# Changes to a minibinder against succinate dehydrogenase assembly factor 2

The target was succinate dehydrogenase assembly factor 2 from Fastidiosibacteraceae.

Target sequence: MQSDSDDTLKRIRWAARRGMLELDLVLSAYVENCYLQASDVEKQQFNRLLTCEDQDLFGWFIQSKPVDKVHNDIVKKVLQAKKDAAAKQVKSKCSSTVNKGGECD

Starting binder sequence: SNALERMFREVARKLMSSKSPEEVKNFLRRKMREVMKGVPPEKRIYLLGLLSFMLSSIEYIFDNPESERLALKEEAVERMRKEVKNALRRIQ

Modelled complex:
């Protein structure tokens, strides 16, 4: 709602982009649905996760490789956000409705 | 592979010198189209991911105050370099 929240979200959207479509989908689910509401500690965990190399992130999120212990908690939360976003796509909020633009589309 | 690296270097130079996000984005689109012609159709999806990242980086940089743009351009070029290397591995 605040313009500071909009700036924060724009920055983290960019920080999370990798140009690997599979990985971008996973990270974007967390960014769009969880990041602003996360505690400061969880935000720091996510920000630190984003400093990892693409190959590590791809291994953990796409190839289900064992996760480094330091990232275990945040990786679980990001995977849960992907799972939750997939469950919601049929139910969609206003912005995902394809009919005439009911509301908030 | 050499074509994608050459494209990256040309785009990075354009980004560092240009004041127009549209100029840089149009340059990037033209150069990427040339690179894609040399890549098998089934692998072009990896270049589309890279293109999307590079376009969004350009938009983010110029959405910020001018005083911050040099630092953001330098950050973006380093991230683009990493993602270009990743894309090269996927298309080879």
């Amino acid at each position: 709602m605040q313009s500071d929240s909009d700036d924060t979200l724009k920055r983290i959207r960019w920080a999370a982009r990798r140009g690997m479509l599979e990985l971008d989908l996973v990270l974007s689910a967390y960014v769009e649905n969880c990041y602003l509401q996360a505690s400061d500690v969880e935000k720091q965990q996510f920000n630190r996760l984003l400093t990892c190399e693409d190959q590590d992130l791809f291994g953990w999120f796409i190839q289900s490789k064992p996760v480094d212990k330091v990232h275990n908690d945040i990786v679980k939360k990001v995977l849960q956000a992907k799972k939750d976003a997939a469950a919601k796509q049929v139910k969609s909020k206003c912005s995902s409705t394809v009919n005439k633009g009911g509301e908030c589309d | 592979s050499n074509a994608l690296e050459r494209m990256f270097r040309e785009v990075a130079r354009k980004l560092m010198s240009s004041k127009s996000p549209e100029e840089v984005k149009n340059f990037l689109r033209r150069k990427m189209r040339e690179v894609m012609k040399g890549v098998p159709p089934e692998k072009r999806i990896y270049l589309l991911g890279l293109l999307s990242f590079m376009l969004s980086s350009i938009e983010y940089i110029f959405d910020n105050p001018e005083s911050e743009r040099l630092a953001l351009k330098e950050e973006a070029v380093e991230r683009m370099r990493k993602e270009v290397k990743n894309a090269l591995r996927r298309i080879q």

Everything said here about binding, structures and outcomes alike, comes from computational prediction rather than measurement.

Mutant 1. L70K changed a leucine in binder helix 4 that had no consistent contact with the target. The mutant ranked better than the starting design and became the current lead. The lysine made no lasting contact either, so the interface did not explain the gain.

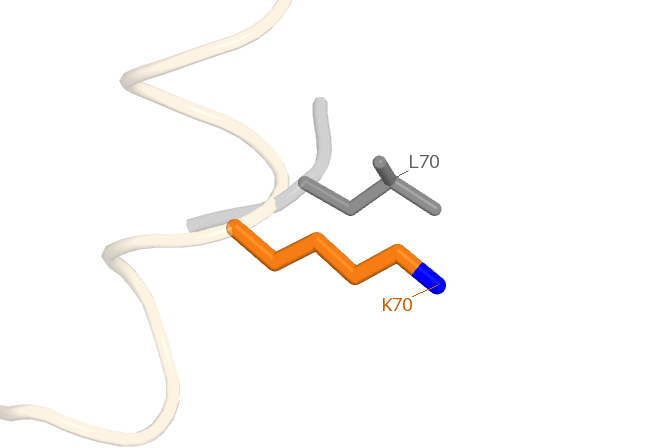
L70K, with the old side chain in gray and the new one in orange; target residues are blue in these close-ups, but none is near enough to appear here. Here and below, any dashes link polar atoms that lie close in one sampled model; a bond that most other predictions lack is treated as absent in the text.

Mutant 2. R79M replaced a helix 4 arginine that hydrogen-bonded to the backbone of target W14 and R17, packed against W14 and lay near the like-charged target R18. Predicted affinity fell sharply, and the binder could no longer be placed reliably on the target. Methionine is long and flexible but lacks arginine's hydrogen-bond donors, which suggested that the backbone bonds mattered more than any repulsion from R18.

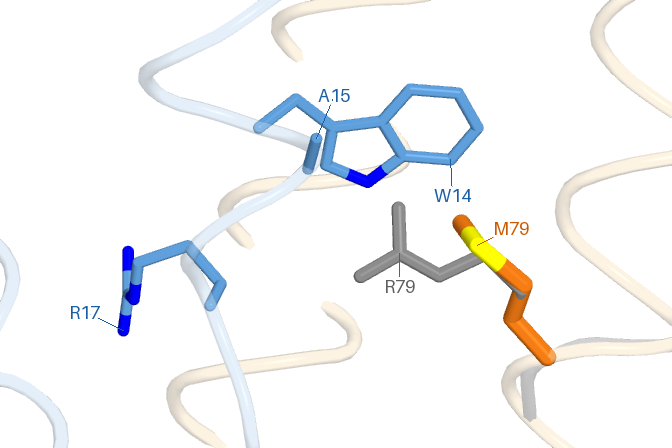
R79M overlaid on the lead's pose, with target W14, A15 and R17.

Mutant 3. In binder helix 3, D63 formed a salt bridge with target K10, and D63F put an aromatic ring in its place. This mutant ranked far worse than the current lead. Its binding position was uncertain, leaving the cause open, but trading a complementary charge for a bulky nonpolar group probably suited the lysine's surroundings poorly.

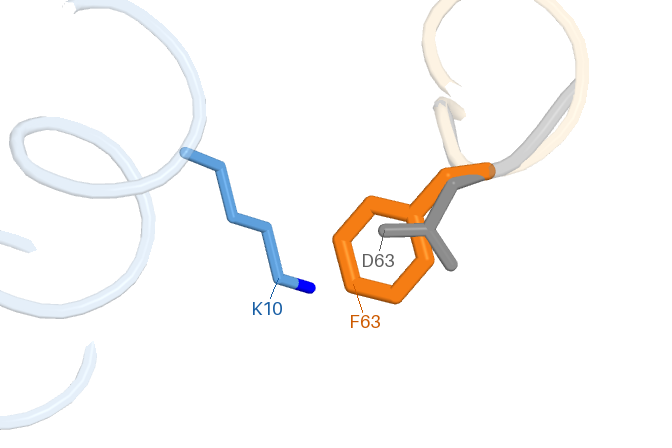
D63F overlaid on the lead's pose, with target K10.

Mutant 4. N26D added a negative charge in binder helix 2, where the asparagine made no regular target contact. The ranking was essentially unchanged, and the current lead was kept. The aspartate also stayed clear of the target, consistent with a similarly sized replacement away from the interface.

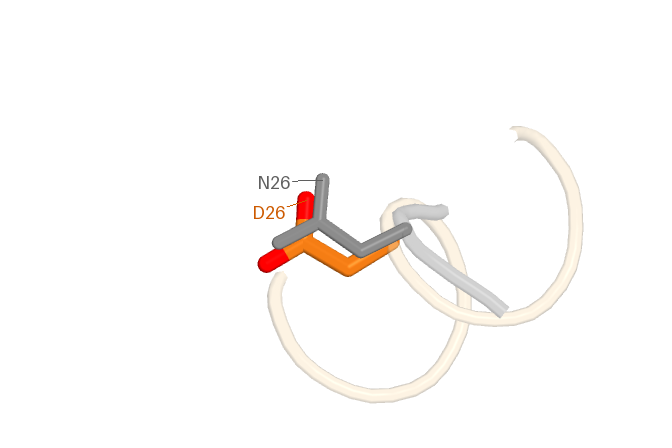
N26D, with no target residue close enough to be drawn.

Mutant 5. G49P changed a helix 3 glycine that only grazed target G19 and L21. Predicted affinity rose, and the change joined L70K in the current lead. The proline packed against target G19, M20 and L21, while binder R79 gained contact with target A15 and was no longer close to R18. Proline often disrupts helices, but here its compact nonpolar ring appeared to fill space that glycine had left empty.

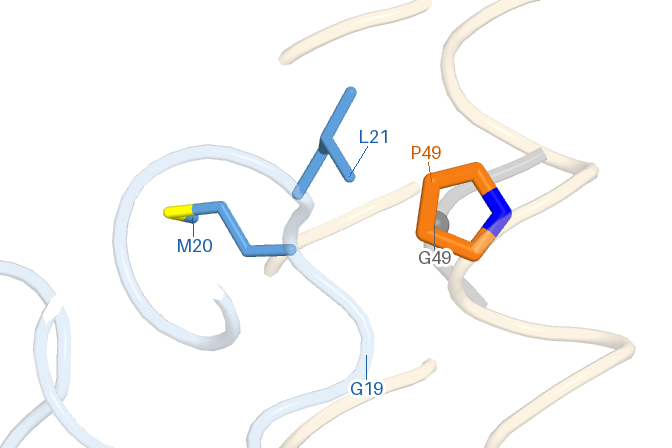
G49P with target G19, M20 and L21.

Mutant 6. L72W enlarged a helix 4 leucine that lightly brushed target W14. The ranking was much worse, and no dependable binding arrangement emerged. The large indole may have crowded W14, which already had several binder side chains around it.

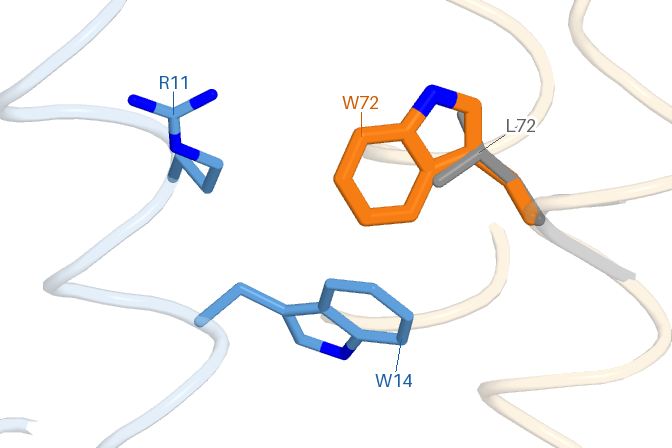
L72W overlaid on the lead's pose, with target R11 and W14.

Mutant 7. Binder S57, in helix 3, both hydrogen-bonded to target W14 and packed against it. With S57I, predicted affinity fell steeply and the model of the complex became unreliable. Isoleucine has no hydroxyl and is branched close to the backbone, so it probably removed the hydrogen bond while adding bulk in a tight spot.

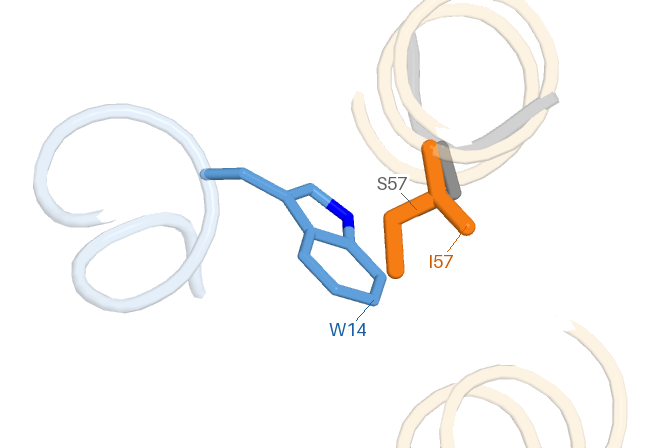
S57I overlaid on the lead's pose, with target W14.

Mutant 8. I61V trimmed a helix 3 side chain that had no stable contact with the target. It ranked about level with the current lead and was not carried forward. The valine likewise stayed off the target, although binder R79 again lay near target R18. The missing methyl group seemed to matter little.

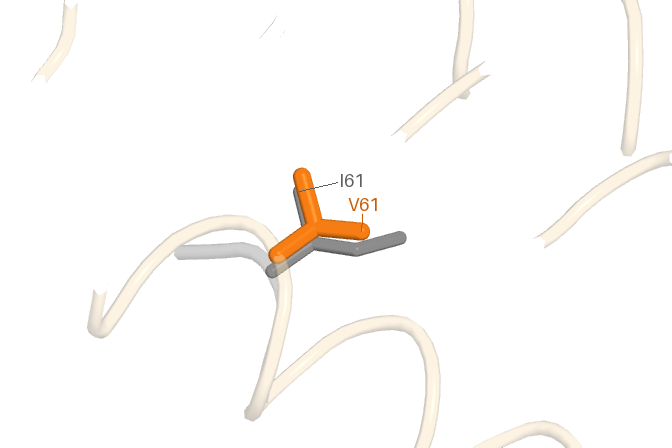
I61V, with no target residue close enough to be drawn.

Mutant 9. R79L changed the helix 4 arginine, which in the current lead hydrogen-bonded to the backbone of target W14, A15 and R17 and packed against W14 and A15. The mutant ranked far worse, without a trustworthy docked position. Like methionine, leucine offered nonpolar surface but no side-chain donors, again pointing to the backbone bonds.

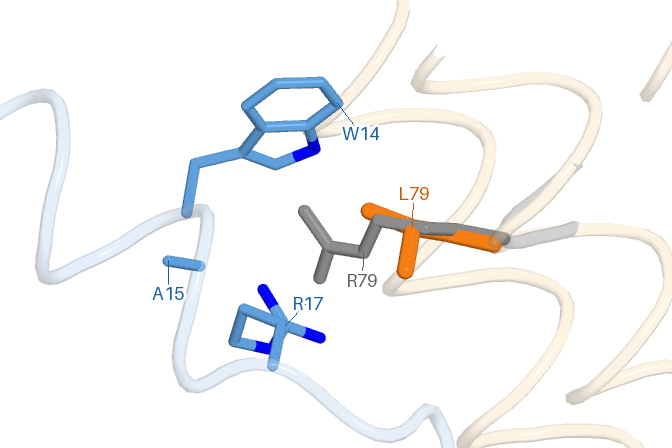
R79L overlaid on the lead's pose, with target W14, A15 and R17.

Mutant 10. L50M altered a helix 3 residue whose backbone hydrogen-bonded to the backbone of target G19. A large fall in predicted affinity followed, and the binder's placement became uncertain. The contacts did not explain this, since methionine has the same backbone groups. The leucine side chain may have helped hold this part of the helix in position.

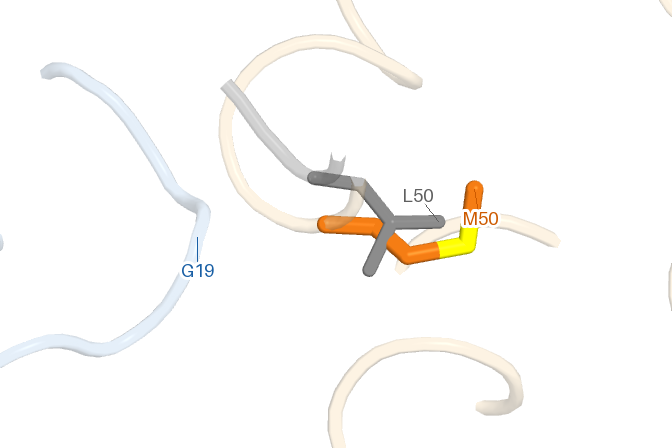
L50M overlaid on the lead's pose, with target G19.

Mutant 11. E75W replaced a helix 4 glutamate that packed against target W14 and, in the starting design, had also formed a salt bridge with target R11. The result ranked much worse than the current lead. No convincing complex was predicted. As at position 72, a tryptophan may have been too large beside W14, and it also removed a negative charge near R11.

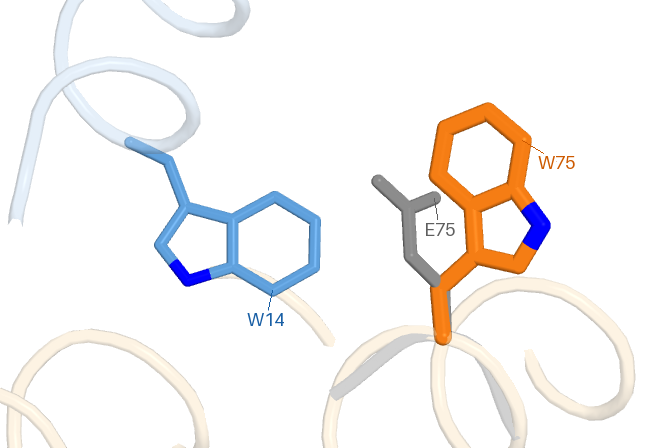
E75W overlaid on the lead's pose, with target W14.

Mutant 12. Y60F removed the hydroxyl from a helix 3 tyrosine lying against target K10, R11 and W14. Predicted affinity fell, though less than with the tryptophan changes. The phenylalanine touched the same residues, but the backbone bond between binder L50 and target G19 disappeared. The local contacts gave no clear reason; the hydroxyl may have suited the charged neighbors better, or its removal may have shifted the helix.

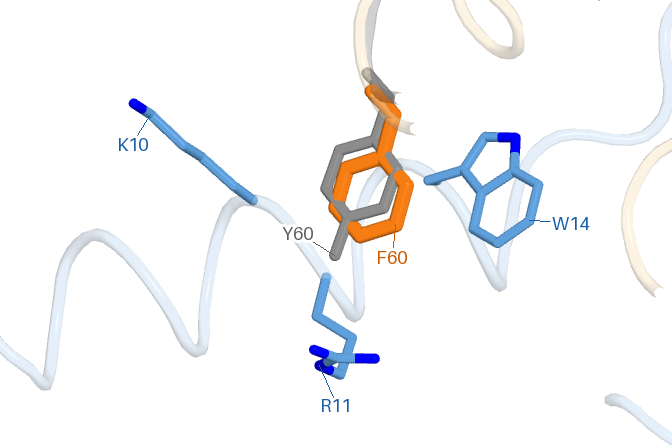
Y60F with target K10, R11 and W14.

Mutant 13. E83S shortened a helix 4 glutamate that packed against target R18 and sat near target D54, another negative charge. The mutant ranked better and took over as the current lead, retaining L70K and G49P. The serine hydrogen-bonded to the backbone of R18, and binder N86 gained packing against target M20, although binder R79 was once more close to R18. The likely benefit was relief of repulsion from D54 together with a new bond to the target loop.

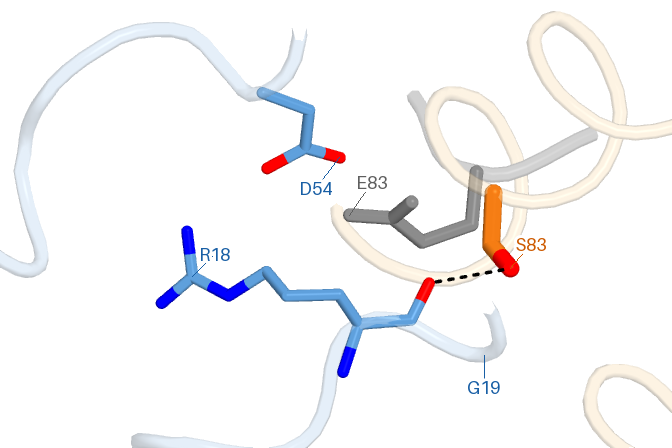
E83S with target R18, G19 and D54.

Mutant 14. R79Y put a tyrosine in place of the arginine that bonded to the backbone of target W14, A15 and R17. Predicted affinity fell a long way. The ring still packed against W14 and A15 but made none of those hydrogen bonds. Binder N86 gained a bond to the target R18 backbone, while binder L50 and F53 lost contact with target G19, and binder S56 lost its bond to target R17. Packing alone was apparently not enough at position 79.

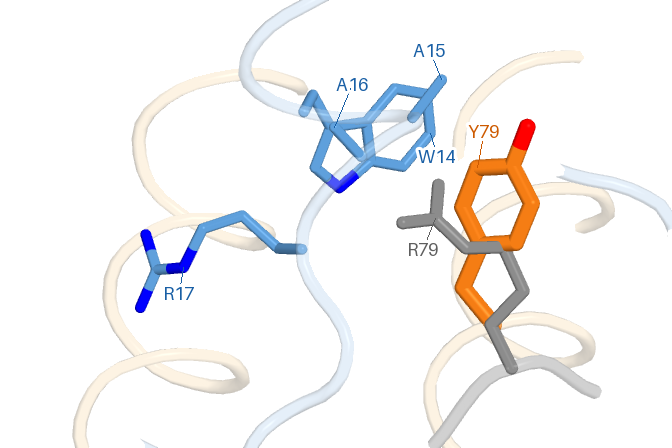
R79Y with target W14, A15, A16 and R17.

Mutant 15. Binder N86, in helix 4, packed against target M20 and hydrogen-bonded to target D54; N86K made it longer and positively charged. It ranked far worse than the current lead. The lysine packed against both residues and formed a salt bridge with D54, but the backbone bond from binder L50 to target G19 was lost, as was the bond from binder R79 to the target A15 backbone. Accommodating the longer side chain may have displaced the binder, costing more than the salt bridge returned.

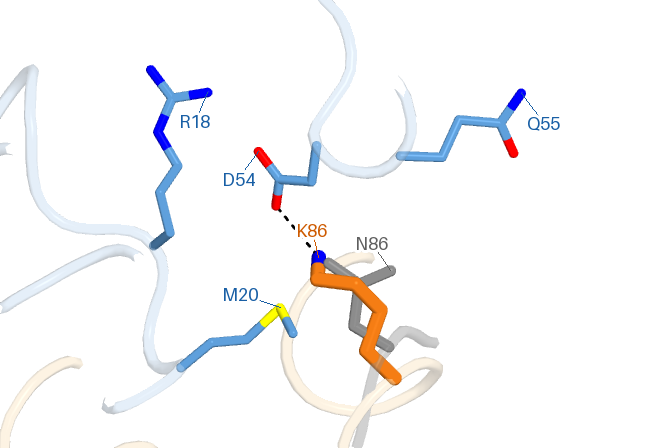
N86K with target R18, M20, D54 and Q55.

Mutant 16. R79I placed a branched nonpolar residue where the arginine made its backbone bonds and packed against target W14 and A15. Predicted affinity fell heavily. The isoleucine only skimmed target A15, R17 and R18. New packing of binder N86 against target D54 and a hydrogen bond from binder R89 to target Q55 did not compensate. As with the other replacements here, the lost backbone bonds were the likeliest cause.

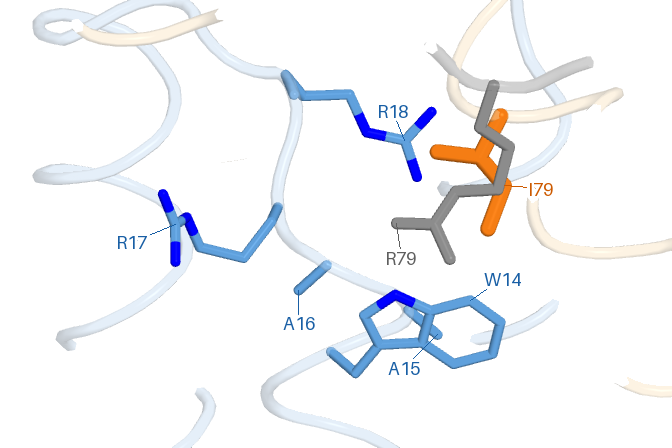
R79I with target W14, A15, A16, R17 and R18.

The best design overall was mutant 13, carrying G49P, L70K and E83S. It ranked far better than the starting design, and its interface was predicted with confidence.

Final binder sequence: SNALERMFREVARKLMSSKSPEEVKNFLRRKMREVMKGVPPEKRIYLLPLLSFMLSSIEYIFDNPESERKALKEEAVERMRKSVKNALRRIQ

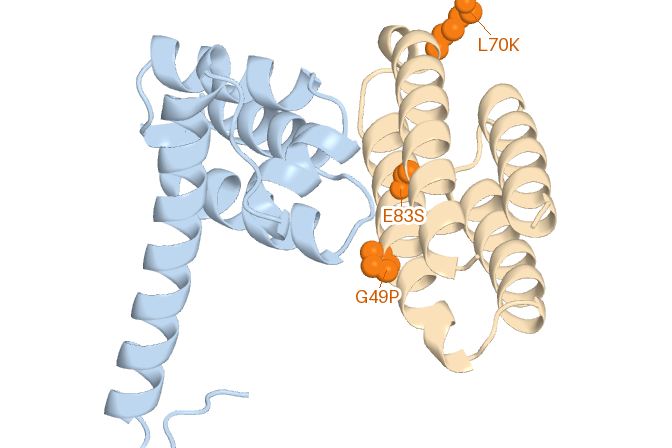
The final complex, with the target in pale blue, the binder in pale orange and side chains that differ from the start as orange spheres.

The predictions favored a binder whose helices 3 and 4 surrounded target W14 and hydrogen-bonded to the backbone of the following loop. Arginine at binder position 79 was central, and methionine, leucine, tyrosine and isoleucine all ranked far below it. Around W14, the preferred binder residues were a small hydrogen-bonding serine at 57, tyrosine at 60, leucine at 72 and glutamate at 75, which also paired with target R11. A76 packed there too but was not varied.

Along the loop, the predictions favored compact proline at 49 against target G19 to L21, leucine at 50, and short, neutral polar residues at 83 and 86. Binder S52, F53 and S56 contacted target R17, and binder R90 paired with target E22, though none of these was tested. The models argued against extra bulk beside W14, phenylalanine at 63, glutamate at 83 near target D54, and lysine at 86, whose salt bridge came with the loss of backbone hydrogen bonds elsewhere.